The target is a DUF1883 domain-containing protein from Actinomycetes. The site combines its N-terminus, a strand and nearby loops, and the binder is an antibody Fv.

Target sequence: MEHLYWDLGSFAGGAQFEVCLRGSTARVCLMDVEHYQAYLDGDEYEYHGGFWDVSPVVLEVPYDGYWYLVVDSNVRRISVEVAQIFD

Starting design: VH: EVQLVESGGGLVQPGGSLRLSCAASGFKLSNYWMNWVRQAPGKGLEWVGEIRKPGGETTTHYAESVKGRFTISRDDSKNSLYLQMNSLKTEDTAVYYCARDEILKSGNYYYKTITGPWGQGTTVTVSS VL: DIVMTQTPLSLSVTPGQPASISCKSSQSLVDSDGFTFLNWVLQKPGQSPQRLIYEASNRDSGVPDRFSGSGSGTDFTLKISRVEAEDVGVYYCMQSRELYTFGQGTKLEIK

Co-folded model of the target and the binder:
Amino acid sequence: MEHLYWDLGSFAGGAQFEVCLRGSTARVCLMDVEHYQAYLDGDEYEYHGGFWDVSPVVLEVPYDGYWYLVVDSNVRRISVEVAQIFD
Amino acid sequence: EVQLVESGGGLVQPGGSLRLSCAASGFKLSNYWMNWVRQAPGKGLEWVGEIRKPGGETTTHYAESVKGRFTISRDDSKNSLYLQMNSLKTEDTAVYYCARDEILKSGNYYYKTITGPWGQGTTVTVSS
Amino acid sequence: DIVMTQTPLSLSVTPGQPASISCKSSQSLVDSDGFTFLNWVLQKPGQSPQRLIYEASNRDSGVPDRFSGSGSGTDFTLKISRVEAEDVGVYYCMQSRELYTFGQGTKLEIK
């Protein structure tokens, strides 16, 4: 695979995901399907999130849609766990 | 149809310079870490160096035998990788390959290693 | 720097017989998560290198099941259960834990 991604699927705005990083910092981004495609194409894209040096990271889906989570890291190895937070 | 093609090899005198190219097709070079690996005549494989993805400062690493003499670069608009070789020695005589890293997964653990493709190689001969 | 040592450096095998290649690392290639940073690469005569085995024991796509890798820590083995003429070439172990280092290679020939 070229990058780390999770096909989350359809979620309403306000859904939350916890991302646990170990071994390195990373850019952790939520992208809707349109912006994820732009990311793959090397075009300009929008995302929600950013660079994190603290774990866990909690991200919130900003609006209803089909979502991907992307973890962008420029290191040889990293541990990444992604889970939806309920409640 | 993922391919890597090296070029720019040739005969050069000790102390000289040479620039190798590696043209990628079937994938975007900017999405991958890339490596140079060489093989001296009748000898084994030797890793030369790596260049990581662009994004902020580009990071390169080199084997001790070439550090300070060789520079890896990329031109993403041409989908190409380069190896600038300076202060060449007879020990640098080899076939030079470029090779791509990929992300592999084991559970929730992700790591990069050379998977290929490898190019077909370009020959550098350093001789008086 | 992690040193990789292969034995034997040359191996001559009758077709249909097994072959075994040993690789030892100067440091453990297993991390705290249990991942093993050991790979096997084959270079057939006149060809570019190709990966055979990753994570010590996983065959790459298209690699016949007569190839198997095993080992842990610092000691690893590549086995070919029945050598065929197409298996000739030089076999390298390669560590990927700290940058990359290849073993010296083991030349496999048919007798």

All structures and binding effects here are computed, not measured. Numbering is sequential along each chain. H: and L: mark the binder's heavy and light chains, and target residues have no prefix.

## Round 1

The starting design takes histidine in place of H:Asn108, arginine in place of H:Lys112 and tyrosine in place of L:Asp31. The originals respectively hydrogen-bond to Val80 and Glu81, pair backbones with Arg76, and graze Arg77. How does binding change?

Prediction: It improves, making this the working design. H:His108 and H:Arg112 keep the backbone bonds, and L:Tyr31 packs against Arg77. That packing may help, although L:Phe37 leaves Arg77 and L:Asp33 loses its salt bridge to Arg22.

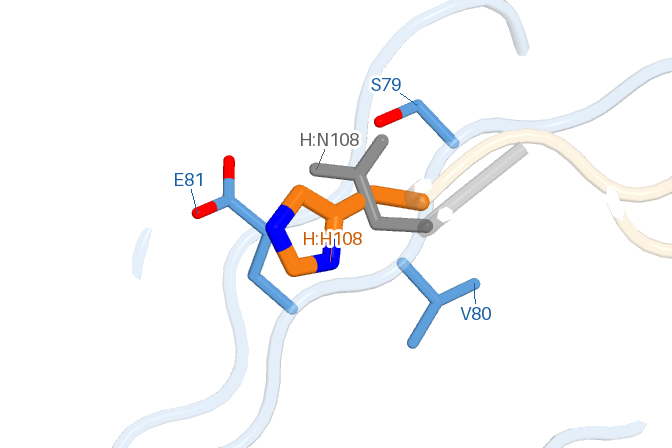
Histidine (orange) in place of H:Asn108 (gray), with target Ser79, Val80 and Glu81 (blue). Only one of the repeated predictions is pictured each time, with dashes for its possible hydrogen bonds; the text follows the consensus of the predictions, so the two can differ.

## Round 2

H:Glu57 grazes Asn74, H:Thr59 has no lasting contact, and H:His108 holds Val80 and Glu81. Is binding unchanged with leucine, histidine and tyrosine in their respective places?

Prediction: No, it falls sharply. H:His59 hydrogen-bonds to Asn74, but H:Tyr108 loses the Val80 backbone bond, which probably loosens the pairing with the target's strand.

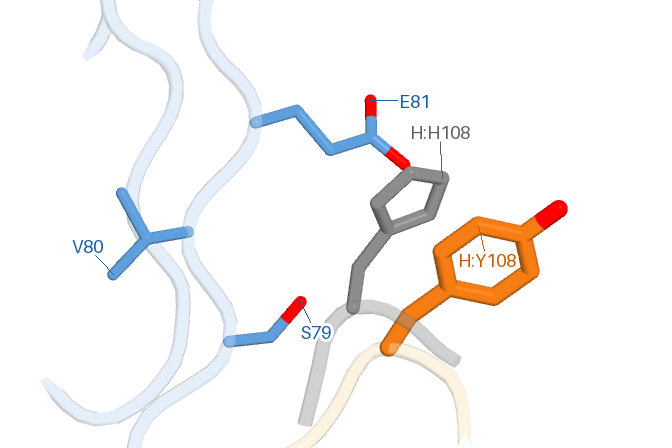
Tyrosine in place of H:His108, with Ser79, Val80 and Glu81.

## Round 3

H:His108 pairs with Val80, H:Tyr111 rests on Arg77, and L:Asp33 salt-bridges that arginine. Is binding better or worse with proline, threonine and glutamate in their respective places?

Prediction: About equal, so the working design stays. H:Pro108 keeps the backbone bond and H:Thr111 bonds to Arg76's backbone. L:Glu33 loses the bridge, perhaps offset by L:Phe37 and L:Arg97 engaging Arg77.

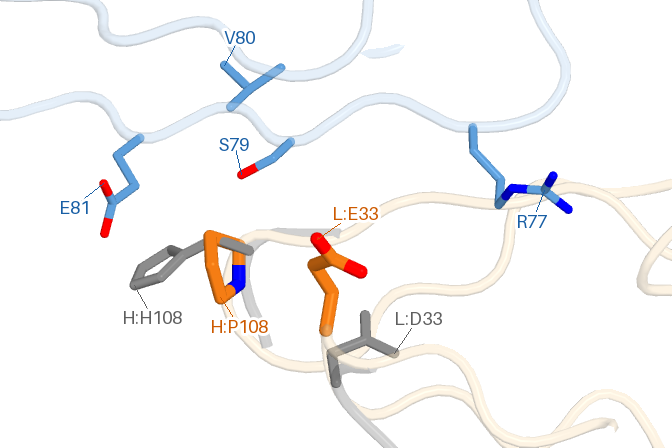
Proline in place of H:His108 and glutamate in place of L:Asp33, with Arg77, Val80 and Glu81.

## Round 4

Next come arginine in place of H:Trp33, which covers Asn74 through Arg76; lysine in place of H:Arg52, bonded to Asn74 and close to Arg76; and phenylalanine in place of the unengaged H:Gly55. How does this variant compare on binding?

Prediction: It moves ahead and becomes the working design. H:Arg33 salt-bridges Glu2 and bonds to the Ser73 and Val75 backbones. H:Lys52 holds Asn74 without the like-charge approach to Arg76. H:Phe55 lies against Ala26, Arg27, Phe51 and Asp72 through Asn74. Better charge matching and added packing plausibly outweigh H:Lys53's lost bridge to Asp72.

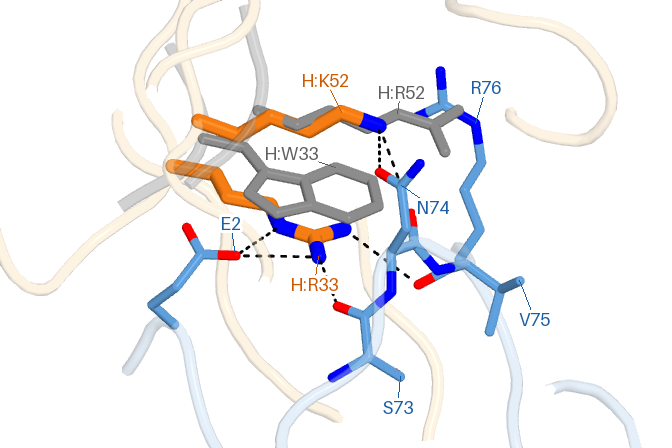
Arginine in place of H:Trp33 and lysine in place of H:Arg52, with Glu2, Asn74 and Arg76.

## Round 5

H:Pro54 touches Asn74, H:Phe55 covers the Phe51 patch, and H:His108 holds Val80 and Glu81. Do glutamate in place of the first and asparagine in place of the others weaken the hold?

Prediction: Yes, greatly. No reliable bound arrangement emerges, so lost aromatic packing is only a suspected cause.

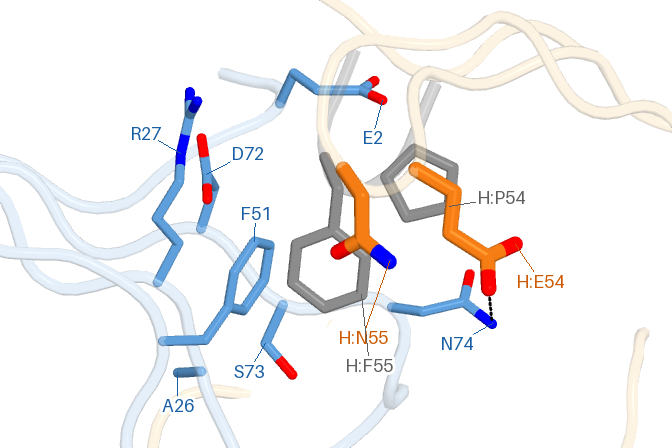
Asparagine in place of H:Phe55 and glutamate in place of H:Pro54, with Arg27, Phe51 and Asn74.

## Round 6

This round puts aspartate in place of both H:Glu50, which salt-bridges Arg76, and L:Leu99, which grazes it. Serine goes in place of H:Tyr110, which lies against Leu4, Trp6 and Val80. What happens to binding?

Prediction: It erodes badly. The binder's placement is uncertain, but serine is probably too small and polar for that hydrophobic patch.

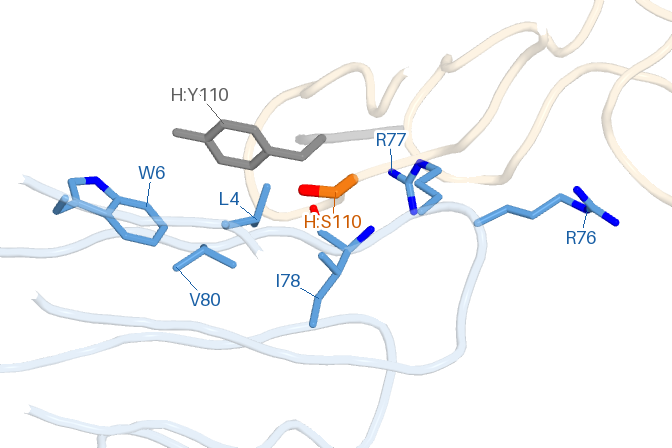
Serine in place of H:Tyr110, overlaid on the earlier pose, with Leu4, Trp6 and Val80.

## Round 7

H:Glu50 bridges to Arg76, while H:Phe55 and H:Tyr110 cover the Phe51 and Trp6 patches. Does binding stay the same with aspartate, leucine and phenylalanine in their respective places?

Prediction: No, it drops steeply, with no dependable structure to explain why. Even conservative mutations alter reach and shape, which may matter here.

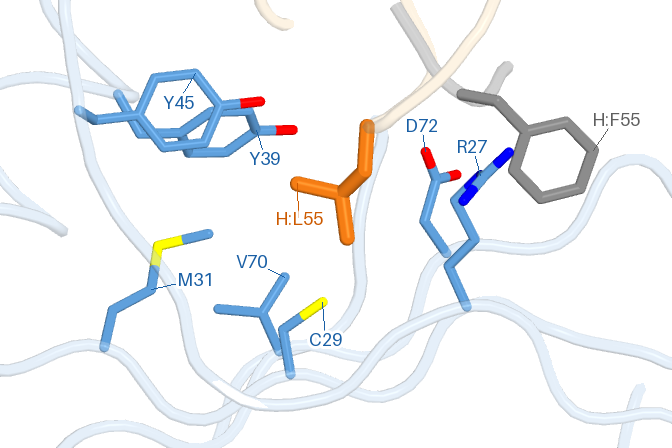
Leucine in place of H:Phe55, with Arg27, Tyr39 and Asp72.

## Round 8

Asparagine goes in place of both H:Phe55, on the Phe51 patch, and H:His108, on Val80 and Glu81. Lysine goes in place of H:Tyr109, which contacts Arg22, Arg77 and Ser79. Is binding better or worse?

Prediction: Far worse. H:Asn108 keeps the strand pairing, but H:Asn55 touches only Asp72 and H:Lys109 brings positive charge near Arg77. Lost packing and repulsion are the likely costs.

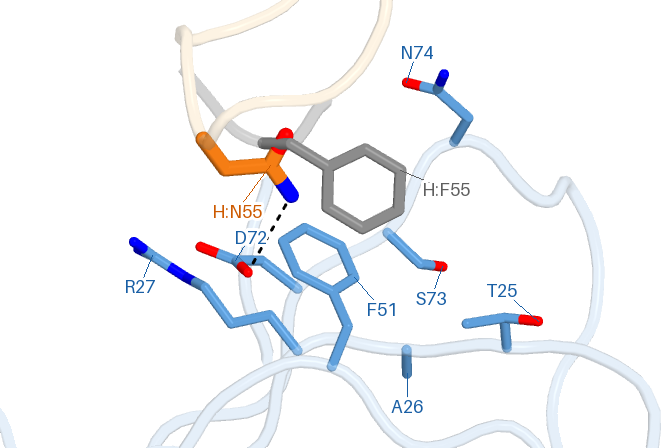
Asparagine in place of H:Phe55, with Arg27, Phe51 and Asp72.

## Round 9

Three starting residues return: tryptophan in place of H:Arg33, which salt-bridges Glu2; asparagine in place of H:His108, on Val80 and Glu81; and lysine in place of H:Arg112, bonded to the Met1, Glu2 and Arg76 backbones. How does binding stack up against the working design's?

Prediction: Far behind. H:Asn108 keeps the same contacts, but H:Trp33 packs without a salt bridge and H:Lys112 misses Met1. This suggests that one or both arginines help secure the N-terminus.

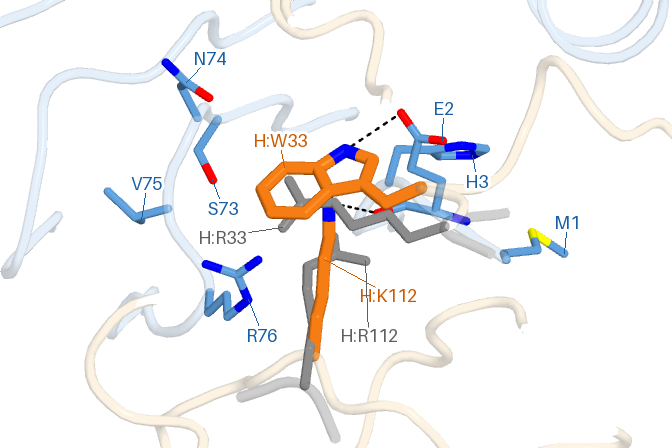
Tryptophan in place of H:Arg33 and lysine in place of H:Arg112, with Met1, Glu2 and Arg76.

## Round 10

H:Asn31 contacts Met1, Glu2 and Leu40, H:Tyr111 rests on Arg77, and L:Phe35 has no stable partner. Do arginine, glutamate's amide counterpart glutamine, and aspartate in their respective places loosen the hold?

Prediction: No, it is about the same, and the working design stays. H:Gln111 still touches Arg77, while H:Arg31 salt-bridges Asp41 and L:Asp35 bridges Arg77. These bridges may only repay the cost of shedding water.

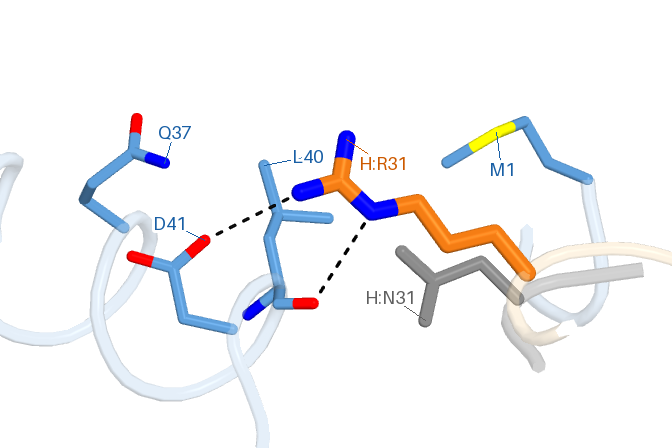
Arginine in place of H:Asn31, with Met1, Leu40 and Asp41.

## Round 11

Leucine goes in place of both H:Arg33, bridged to Glu2, and L:Tyr31, resting on Arg77. Tyrosine goes in place of H:Lys53, which also contacts Glu2. How does binding respond?

Prediction: It weakens greatly. L:Leu31 still touches Arg77 and H:Tyr53 keeps its backbone bond, but H:Leu33 merely brushes Glu2. Removing two positive charges beside that glutamate probably hurts.

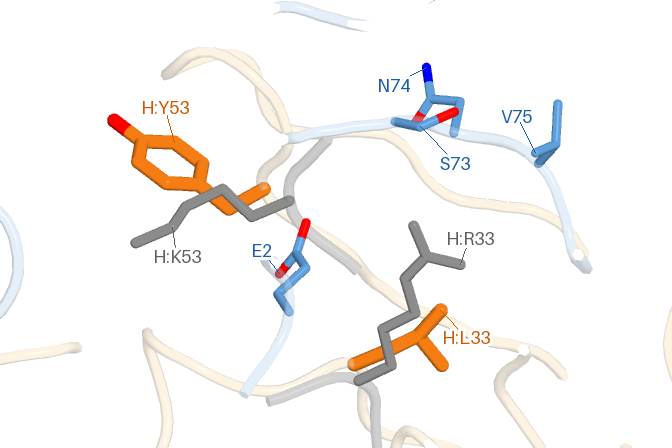
Leucine in place of H:Arg33 and tyrosine in place of H:Lys53, with Glu2 and Ser73.

## Round 12

H:Gly56 grazes Asp72, H:His108 pairs with Val80, and H:Tyr109 contacts Arg22, Arg77 and Ser79. Do histidine, leucine and tryptophan in their respective places leave binding unchanged?

Prediction: No, it goes down sharply. Added bulk may disturb the fit, but the modelled complex is too uncertain to tell.

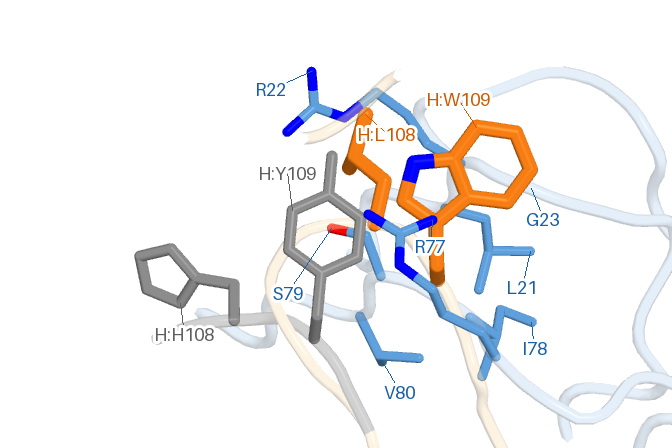
Leucine in place of H:His108 and tryptophan in place of H:Tyr109, overlaid on the earlier pose, with Arg22, Arg77 and Val80.

## Round 13

H:Tyr32 touches Met1, while H:Lys52 hydrogen-bonds to Asn74 and H:Pro54 leans on it. Is binding better or worse with leucine, tyrosine and glutamine in their respective places?

Prediction: Worse. H:Leu32 shifts to Glu2, H:Gln54 shifts to Ser73, and H:Tyr52 touches Asn74 without bonding. H:Asn31 also loses its backbone pairing with Glu2, so missing hydrogen bonds may explain the decline.

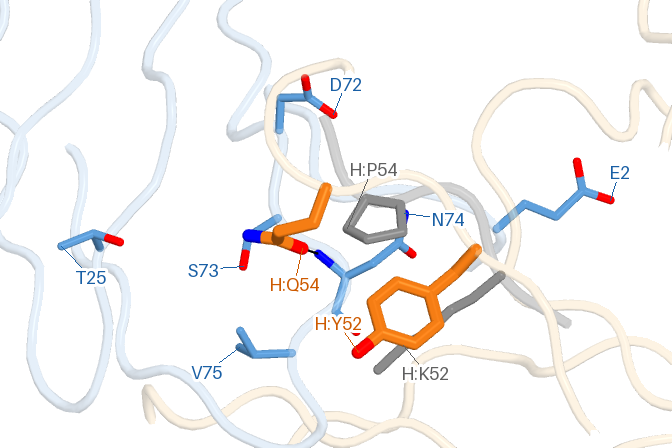
Glutamine in place of H:Pro54 and tyrosine in place of H:Lys52, with Ser73 and Asn74.

## Round 14

This variant has aspartate in place of H:Glu102, serine in place of H:Lys105 and aspartate in place of L:Ser32. None of the originals touches the target consistently. Where does it stand on binding?

Prediction: Ahead, and it becomes the working design. Of the three, only H:Asp102 makes contact, bonding to Met1's backbone. That bond may help, as may added negative charge facing an arginine-rich site, although H:Arg33 lets go of Val75 and H:Ile103 of Met1.

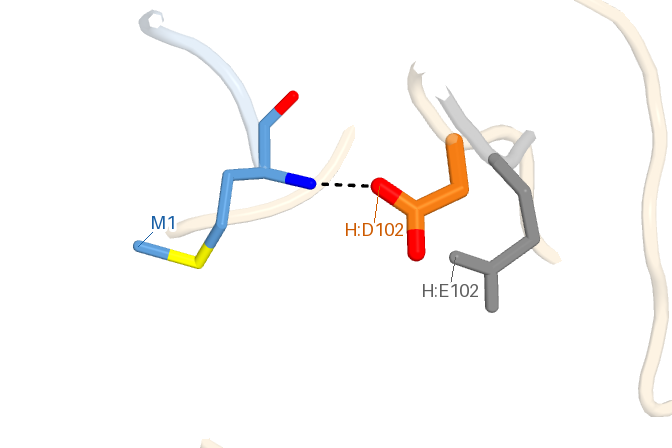
Aspartate in place of H:Glu102, with Met1.

## Round 15

H:Asn31 contacts Met1, Glu2 and Leu40, H:Phe55 covers the Phe51 patch, and L:Phe35 now rests on Arg77. Do isoleucine, aspartate and glutamine in their respective places reduce the hold?

Prediction: Yes, severely. H:Ile31 loses the Leu40 hydrogen bond, and L:Gln35 only skims Arg77. H:Asp55 keeps Arg27 and Phe51 but gives up Asp72 through Asn74, possibly repelled by Asp72.

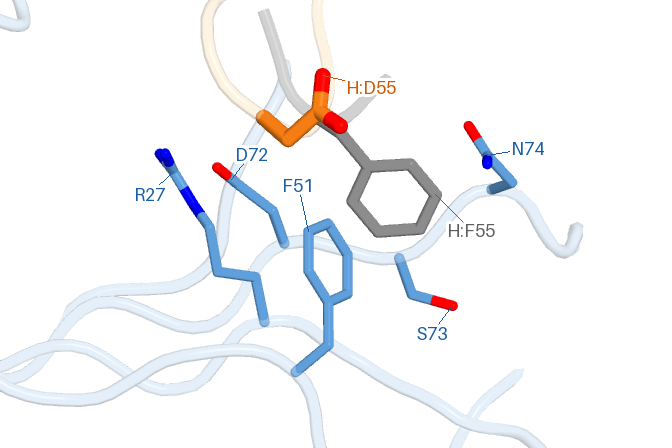
Aspartate in place of H:Phe55, with Arg27, Phe51 and Asp72.

## Round 16

Here leucine goes in place of H:Tyr32, on Met1; threonine in place of H:Phe55, on the Phe51 patch; and tryptophan in place of L:Asp33, bridged to Arg77. What does this do to binding?

Prediction: It erodes binding heavily. Losing aromatic packing and a salt bridge could account for this, though no trustworthy pose is available.

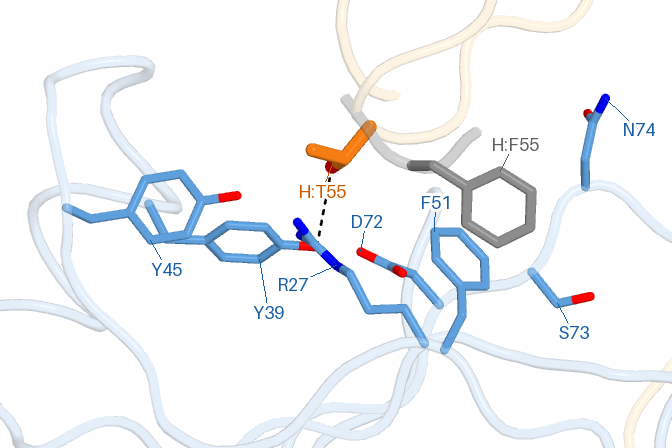
Threonine in place of H:Phe55, with Arg27, Phe51 and Asp72.

## Round 17

H:Tyr32 touches Met1, H:Lys52 bonds to Asn74, and L:Tyr100 bonds to and lies against Arg76. Is binding unchanged with valine, tyrosine and arginine in their respective places?

Prediction: No, it falls a long way. H:Val32 moves to Glu2, H:Tyr52 loses the hydrogen bond, and L:Arg100 sits near Arg76, probably replacing attraction with repulsion.

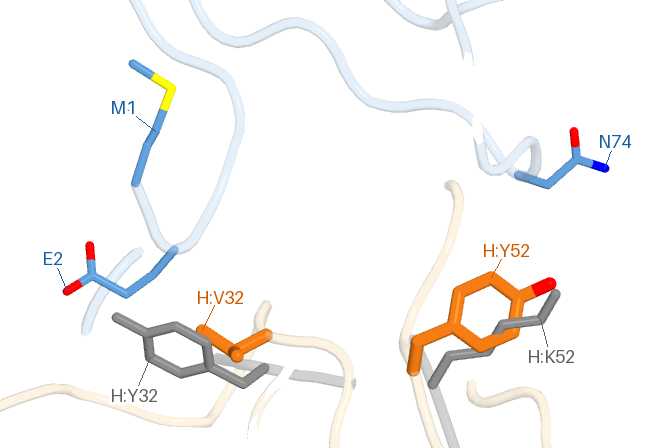
Tyrosine in place of H:Lys52 and valine in place of H:Tyr32, with Met1, Glu2 and Asn74.

## What does this target want?

The best design comes from round 14 and also carries the mutations of rounds 1 and 4. It is predicted to bind far better than the start, with a confidently modelled interface.

Final design: VH: EVQLVESGGGLVQPGGSLRLSCAASGFKLSNYRMNWVRQAPGKGLEWVGEIKKPFGETTTHYAESVKGRFTISRDDSKNSLYLQMNSLKTEDTAVYYCARDDILSSGHYYYRTITGPWGQGTTVTVSS VL: DIVMTQTPLSLSVTPGQPASISCKSSQSLVYDDGFTFLNWVLQKPGQSPQRLIYEASNRDSGVPDRFSGSGSGTDFTLKISRVEAEDVGVYYCMQSRELYTFGQGTKLEIK

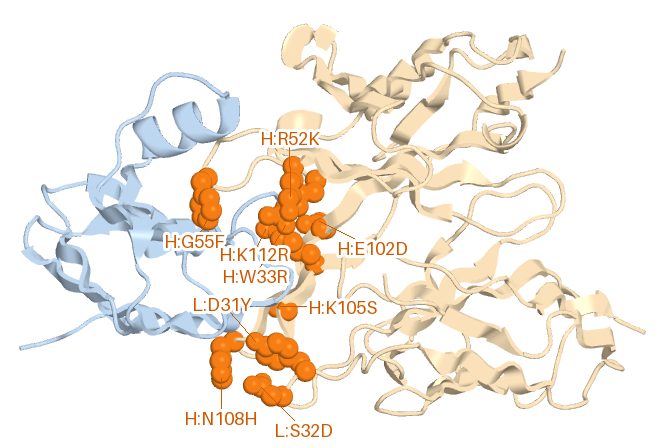
The whole final complex, with the target pale blue, the binder pale orange and the changed side chains as orange spheres.

Every round combines mutations, so individual roles remain inferences. The predictions favor aromatic cover from H:Phe55 on the Phe51 patch, H:Tyr110 on Leu4, Trp6 and Val80, and H:Tyr109 on Arg77 and Ser79. They favor backbone pairing with Ile78 and Val80, and histidine, asparagine and proline at H:108 can all maintain the Val80 bond.

At the N-terminus, they favor H:Arg33 bridging Glu2, with H:Arg112 and perhaps H:Asp102 bonding to the target's backbone. Asn74 appears to suit a hydrogen-bonding partner such as H:Lys52, and Arg76 the acidic H:Glu50 together with L:Tyr100.

The predictions argue against trading H:Phe55 or H:Tyr110 for small or polar residues, removing the charge at H:33, or adding positive charge beside Arg76 and Arg77. Extra salt bridges do not guarantee a predicted gain.